# Nanobody mutations at the interface with XisI

The target is the XisI protein from Bacteroidota. The binding site combines strands bearing several leucines with neighbouring, more polar loops.

Target sequence: MEKIKQYQQIIASTLKEYATSNVPGMEDEVLLDFENNHFQLVTVGWNDGKYLFLPLFHLDIKPDGKIWLMVNNTDVRIAEVLVTKGVPRMDIVLGFQPQAIREYSDYAAA

Starting nanobody (VHH), 113 residues: QVQLQESGGGLVQAGGSLRLSCAASGNNFRFKNMGWYRQAPGKEREFVAAILPYDVTSYADSVKGRFTISRDNAKNTVYLQMNSLKPEDTAVYYCASLYSGYWGQGTQVTVSS

Backbone model:
Amino acid sequence: MEKIKQYQQIIASTLKEYATSNVPGMEDEVLLDFENNHFQLVTVGWNDGKYLFLPLFHLDIKPDGKIWLMVNNTDVRIAEVLVTKGVPRMDIVLGFQPQAIREYSDYAAA
Amino acid sequence: QVQLQESGGGLVQAGGSLRLSCAASGNNFRFKNMGWYRQAPGKEREFVAAILPYDVTSYADSVKGRFTISRDNAKNTVYLQMNSLKPEDTAVYYCASLYSGYWGQGTQVTVSS
């Protein structure tokens, strides 16, 4: 489980880095579930009379230790950010893509 | 690497309209969380408008009702439609990616009275 604990810390650090609250009235919040390995950056708040909850990133660590990128609602290449922080490409899955498309990526297909 | 380029600025009379465009080049960048900012001489850069996923938009109070941010995903372009322009809207306007850290070089908008 040392790899999983390392990945938890890399993910938490990364999400905190991007929690910049760039839009007035909206707040970027980091949600960390180390017990179940679910990690999210969300922007939440009131915008022109609407209450919004908008996930920016969602990552899971699966039991095999791979990081699944389930949501990326940003222009950030977050999988490459994880690679620069020491996560091997073959431990990252672009979970928001259909499996057939993942076979053409530089990351793991599953 | 990504380069953002604004266009559509210029000189306009008060009460007039301009439409700014922001285009990305390189690396197949796709606009998701984009904003417009402006900076007048001697002032700090200030937020103007943002467009988020699912076409959620936000505006500074000073431009609300007059400016509209939009995007055309097919052209990979973000727009700022500026109506009912005032002399106080005179500034260099920048487009930026809100989370990726990319900024355009800016386009001058000058509103004469």

All structures and binding outcomes here come from computation, not measurement. Numbering is sequential along each chain and follows no antibody scheme. Residues belong to the binder unless marked as the target's. Each variant is compared with the parent sequence, the best design so far, which is kept unless a replacement is stated.

## 1. S97K and Y99E

The predicted effect of S97K with Y99E on affinity is strongly detrimental. In the parent's CDR3, Ser97 grazes target Asp75, while Tyr99 hydrogen-bonds to target Asp28 and rests against target Leu56. The variant cannot be placed reliably, but glutamate would remove the ring and plausibly repel target Asp28.

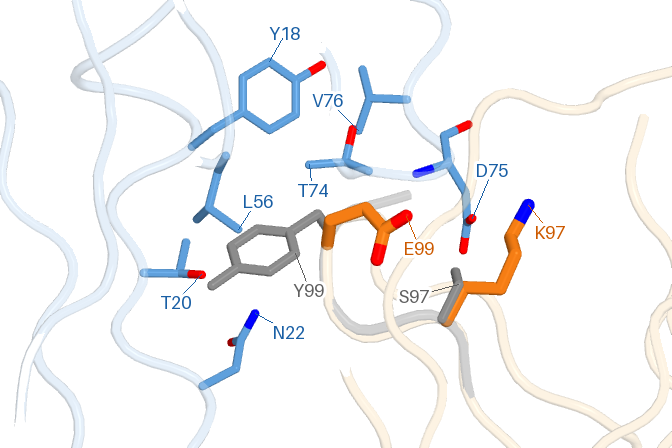
S97K and Y99E overlaid on the parent's pose, with old side chains gray, new ones orange and target residues, including Leu56 and Asp75, blue. Throughout, dashed lines are the polar contacts of just the one model drawn; the text goes by what most predictions agree on, which may be fewer bonds.

## 2. Y54N and Y99R

The binder bearing Y54N and Y99R is predicted to fall far below the parent sequence. Both mutations remove rings that lie against leucines: CDR2 Tyr54 meets target Leu54, and Tyr99 meets target Leu56. Arginine could in principle pair with target Asp28, but no dependable binding geometry emerges.

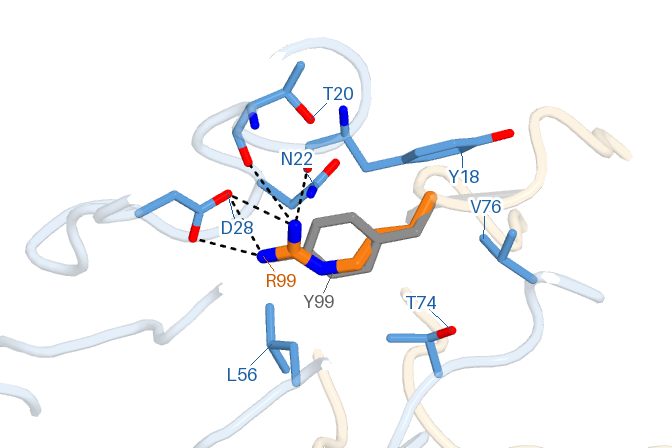
Y99R with target Tyr18, Asp28 and Leu56.

## 3. N27Q and Y99L

N27Q and Y99L alter the binder, and its modelled grip loosens greatly. CDR1 Asn27 only brushes target Arg77, making the loss of Tyr99 the likelier cause. Leucine is hydrophobic but cannot hydrogen-bond to target Asp28 through its side chain. The new contacts are uncertain.

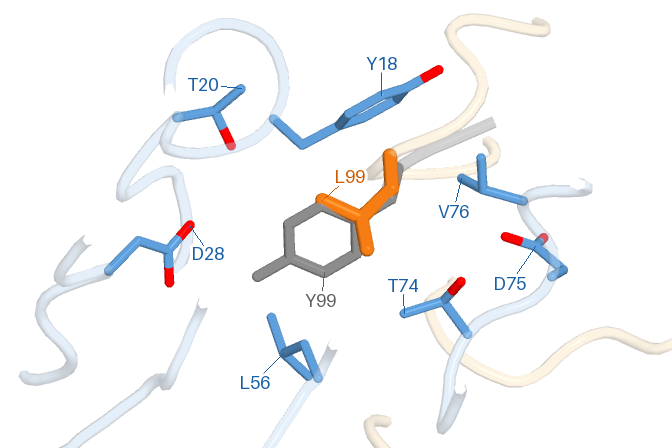
Y99L with target Tyr18, Asp28 and Leu56.

## 4. F29I and S97E

The variant with F29I and S97E is computed to be strongly destabilizing for binding. In the parent, target Asp75 lies against CDR1 Phe29 and just within reach of Ser97. Losing the ring and adding a nearby negative charge may both hurt, although the variant's placement is too uncertain to tell.

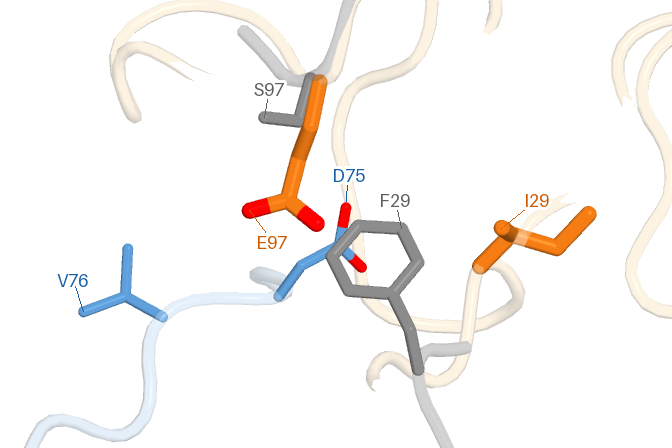
F29I and S97E overlaid on the parent's pose, with target Asp75 and Val76.

## 5. P53K and Y59V

P53K with Y59V is expected to impair binding severely. In CDR2, Lys53 gains a hydrogen bond to target Asn73 but gives up proline's contact with target Leu54. Val59 loses tyrosine's faint contact with target Asp48. Packing against target Asn22 and Val23 also disappears, as does the bond from Ser100 to target Asp75. The new polar contact apparently cannot offset these losses.

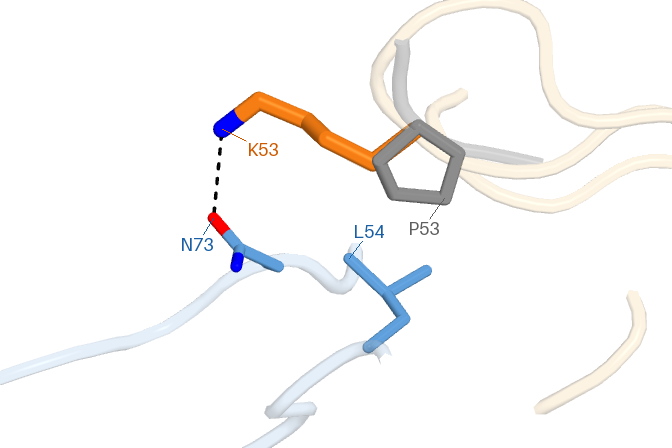
P53K with target Leu54 and Asn73.

## 6. N27W and F31K

Under N27W and F31K, the predicted interface becomes much weaker. Trp27 finds no steady partner, and Lys31 skims target Asn73 and Thr74 where phenylalanine skimmed target Asp75. Ser100 loses its hydrogen bond to that aspartate's backbone. These modest changes do not readily explain so large a decline.

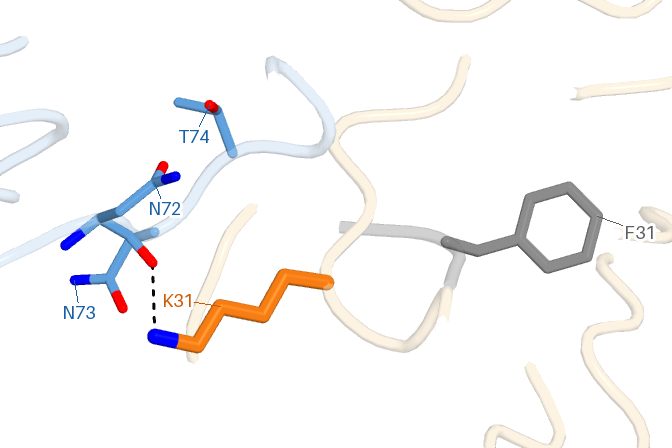
F31K with target Asn72, Asn73 and Thr74, the parent overlaid on the variant's pose.

## 7. K32Q and S58V

The predicted effect of K32Q with S58V on affinity is beneficial. In CDR2, Val58 settles against target Val23, which serine hardly reached, and Val56 gains contact with target Leu54. In CDR1, Gln32 retains contact with target Asn73 but loses lysine's contacts with target Asn72, Thr74 and Asp75. Leu52, Leu98 and Ser100 also lose interactions.

Better hydrophobic matching may outweigh these losses, although neither mutation is tested alone. Both are carried forward in the new parent sequence.

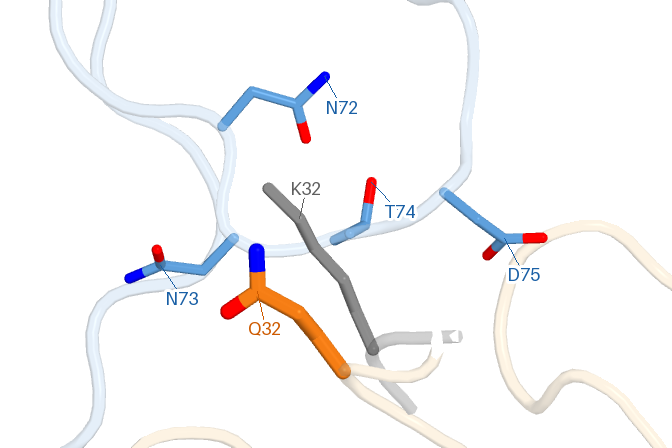
K32Q with target Asn72, Asn73, Thr74 and Asp75.

## 8. V58L and Y99R

The binder bearing V58L and Y99R is predicted to underperform the parent sequence by a wide margin. Its position on the target is unresolved. Arginine probably fits poorly where Tyr99 nestles among target Tyr18, Asp28 and Leu56, and the larger Leu58 may disturb the contact with target Val23.

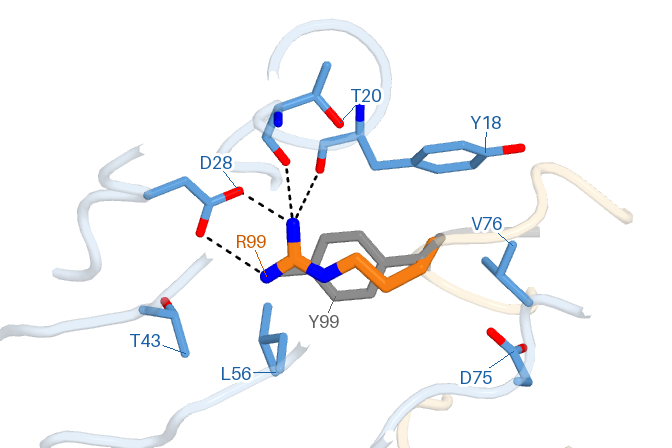
Y99R with target Tyr18, Asp28, Thr43 and Leu56.

## 9. F29Y and Y99H

With F29Y and Y99H, the binder's modelled grip loosens. Tyr29 adds a hydrogen bond to target Asp75, and Leu98 gains contact with target Val23. His99 still hydrogen-bonds to target Asp28 and touches target Leu56, but loses packing against target Tyr18 and Asp28. Its smaller ring appears to replace tyrosine only partly.

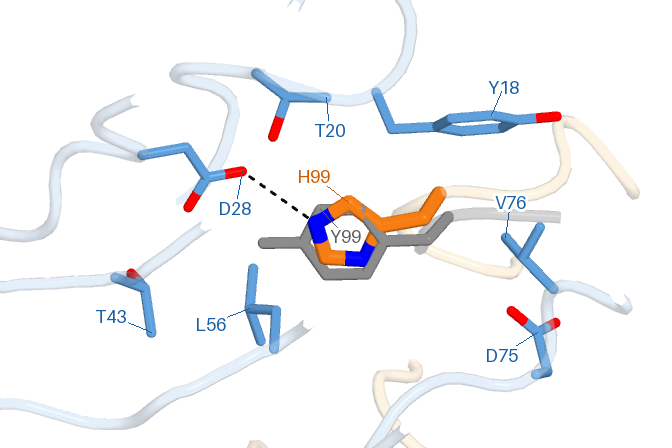
Y99H with target Tyr18, Asp28 and Leu56.

## 10. Q32N and N33D

The variant with Q32N and N33D is computed to destabilize binding greatly. Asn32 adds contact with target Thr74, and Ser100 with target Asp75. Asp33 also touches target Thr74 and trades asparagine's hydrogen bond to the target Asn73 backbone for one to the target Asp75 backbone. This brings negative charges together, and their repulsion may outweigh the gains.

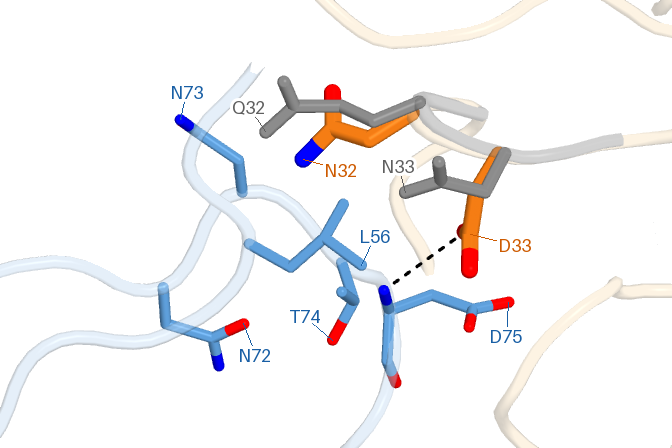
Q32N and N33D with target Asn73, Thr74 and Asp75.

## 11. P53N and Y99F

P53N with Y99F is expected to impair binding sharply. Phenylalanine keeps the ring but lacks the hydroxyl that bonds to target Asp28, while asparagine replaces a rigid proline beside target Asn73. No reliable arrangement is obtained, and the two effects cannot be separated.

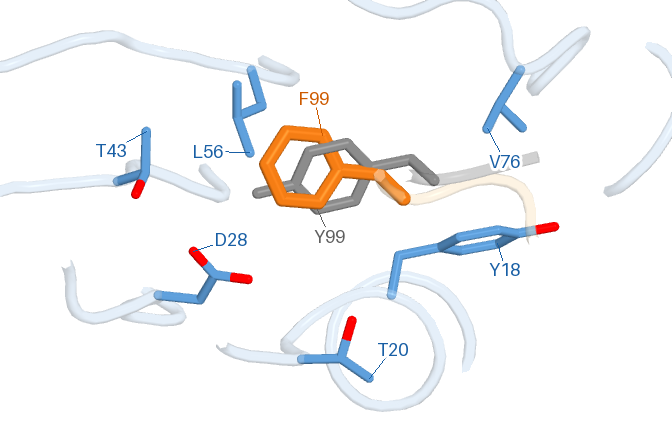
Y99F with target Tyr18, Asp28, Thr43 and Leu56.

## 12. Q32T and P53I

Under Q32T and P53I, the predicted interface becomes stronger. Both positions keep their contact with target Asn73. Thr32 additionally meets target Thr74 and hydrogen-bonds to the target Asp75 backbone, while Ile53 extends to target Leu54 and Pro55. Ser100 gains packing against target Asp75.

A short hydroxyl-bearing side chain seems suited to the polar loop, and a branched hydrocarbon to the nonpolar strand surface. The mutations share the credit, and both join Val58 in the new parent sequence.

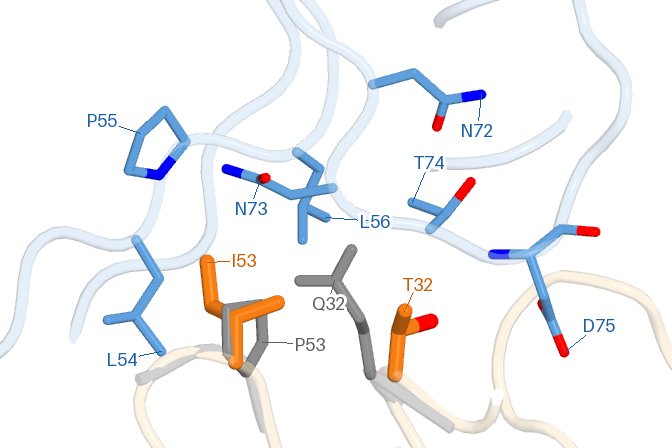
Q32T and P53I with target Leu54, Pro55, Asn73, Thr74 and Asp75.

## 13. Y99F and S100D

The predicted effect of Y99F with S100D on affinity is highly detrimental. In this parent, Tyr99 hydrogen-bonds to target Asp28 and Thr43, and Ser100 to target Asp75. The variant's contacts cannot be assigned, but removing both hydroxyls and introducing an acid beside target Asp75 is a plausible cause.

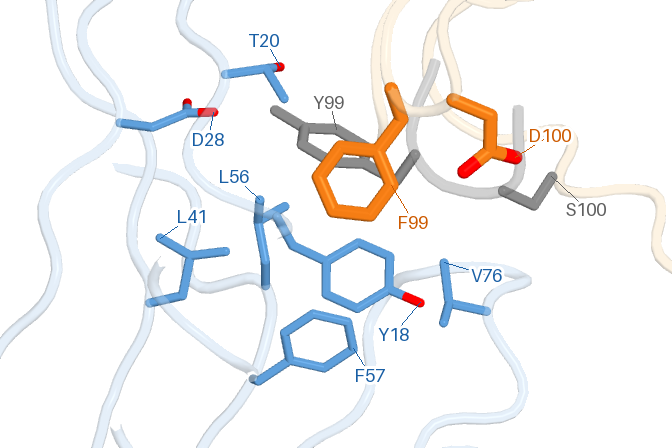
Y99F and S100D with target Tyr18, Asp28, Leu56 and Val76.

## 14. V56A and S97D

The binder bearing V56A and S97D is predicted to underperform the parent sequence. Ala56 scarcely reaches target Leu52 and Leu54, which valine covered, and Asp97 puts a like charge near target Asp75. Arg30 gains hydrogen bonds to that target loop, but Ser100 releases target Asp75 and Tyr99 loses its bond to target Thr43. Reduced packing and repulsion may both contribute.

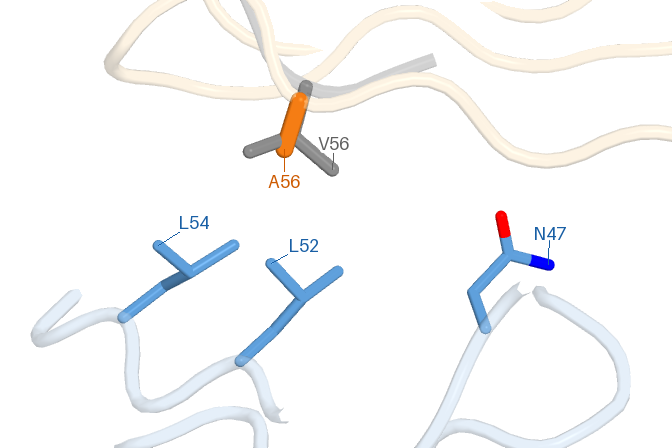
V56A with target Asn47, Leu52 and Leu54.

## 15. I53T and Y54L

I53T and Y54L alter CDR2, and the modelled grip loosens. Thr53 keeps contact with target Leu54 and Asn73 but no longer reaches target Pro55. Leucine at binder position 54 only grazes target Leu54, where tyrosine lay closely, and Tyr99 loses its bond to target Thr43. Thinner hydrophobic coverage of the strand is a likely explanation.

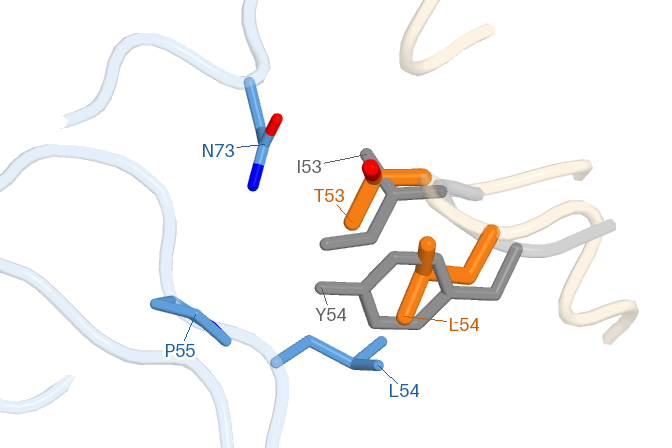
I53T and Y54L with target Leu54, Pro55 and Asn73.

## 16. T32N and I53V

The variant with T32N and I53V is computed to be destabilizing for binding. Asn32 hydrogen-bonds to the target Asn73 backbone but loses threonine's contacts with target Thr74 and Asp75. Val53, a carbon smaller than isoleucine, falls short of target Pro55, suggesting that reach matters alongside hydrophobicity. The bond from Tyr99 to target Thr43 also disappears.

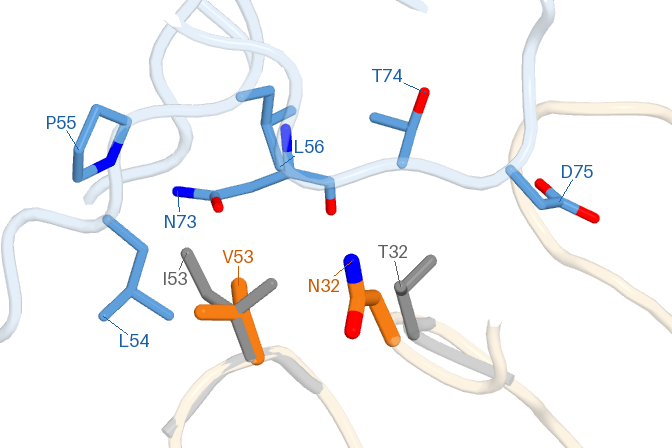
T32N and I53V with target Leu54, Pro55, Asn73 and Asp75.

## 17. A50M and V56M

A50M with V56M is expected to impair binding greatly. The methionines keep their predecessors' partners: target Val23 for position 50, and target Leu52 and Leu54 for position 56. However, Ile53 leaves target Pro55, and the backbone hydrogen bonds from Thr57 to target Asn47 and Leu98 to target Asn22 break. New contacts form at target Asn47 and Asp48, suggesting that the added bulk shifts the binder.

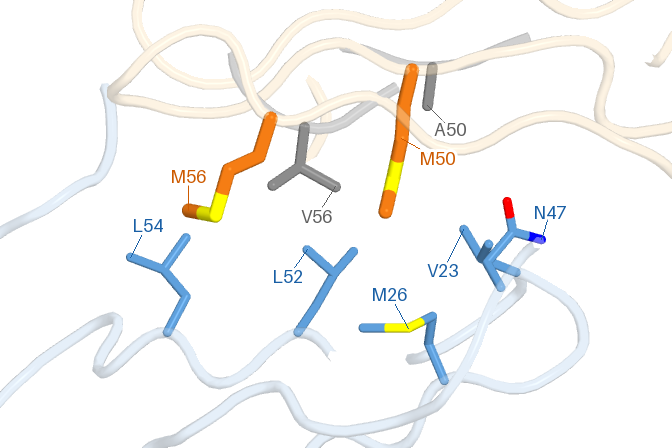
A50M and V56M with target Val23, Asn47, Leu52 and Leu54.

## 18. L52D and Y99R

Under L52D and Y99R, the predicted interface becomes far weaker. Aspartate puts a charge where binder Leu52 met the hydrophobic target Leu54, and arginine replaces the tyrosine bonded to target Asp28 and Thr43. Either could be disruptive, but the modelled complex is too uncertain to show how.

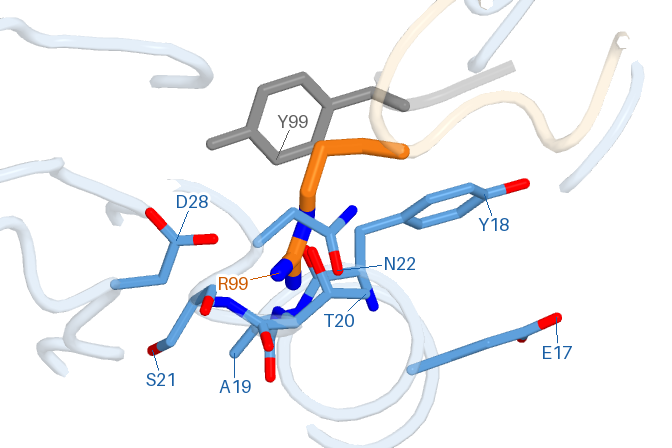
Y99R overlaid on the parent's pose, with target Tyr18, Thr20, Asn22 and Asp28.

## Final design and target preferences

The best design is variant 12, which differs from the start by K32T, P53I and S58V and is predicted to bind far better.

Final sequence: QVQLQESGGGLVQAGGSLRLSCAASGNNFRFTNMGWYRQAPGKEREFVAAILIYDVTVYADSVKGRFTISRDNAKNTVYLQMNSLKPEDTAVYYCASLYSGYWGQGTQVTVSS

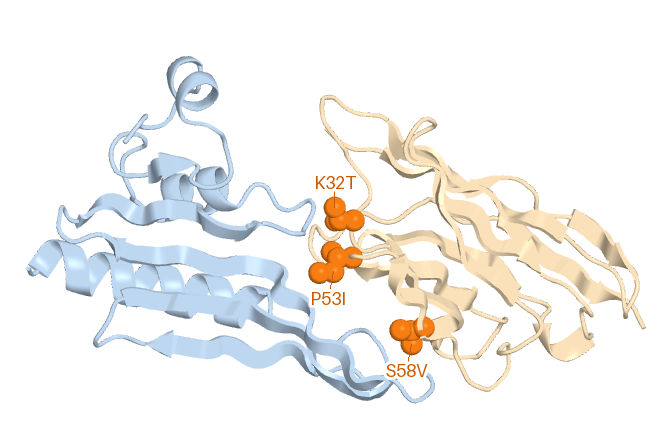
The whole final complex, with the target pale blue, the binder pale orange and the side chains of K32T, P53I and S58V as orange spheres.

The predictions favor tyrosine at binder position 99, with its ring against target Leu56 and its hydroxyl bonded to target Asp28 and Thr43. Every replacement fares worse, though always alongside another mutation. Only the variant with histidine, also a hydrogen-bonding ring, retains a well-defined complex.

In CDR2, the predictions favor hydrophobic side chains of matched size. Leu52, Ile53, Tyr54 and Val56 surround target Leu54, with isoleucine also reaching target Pro55. Ala50 and Val58 join framework Phe47 at target Val23. Variants that shorten these CDR2 side chains, make them polar or enlarge positions 50 and 56 have lower predicted affinity.

Along the target's Asn73–Asp75 loop, the favored partners are Phe29 and the small, neutral hydrogen-bonding residues Thr32, Asn33 and Ser100. The predictions argue against acids at binder positions 33, 97 and 100, near target Asp75, and against bulk that disturbs the backbone hydrogen bonds of Thr57 and Leu98.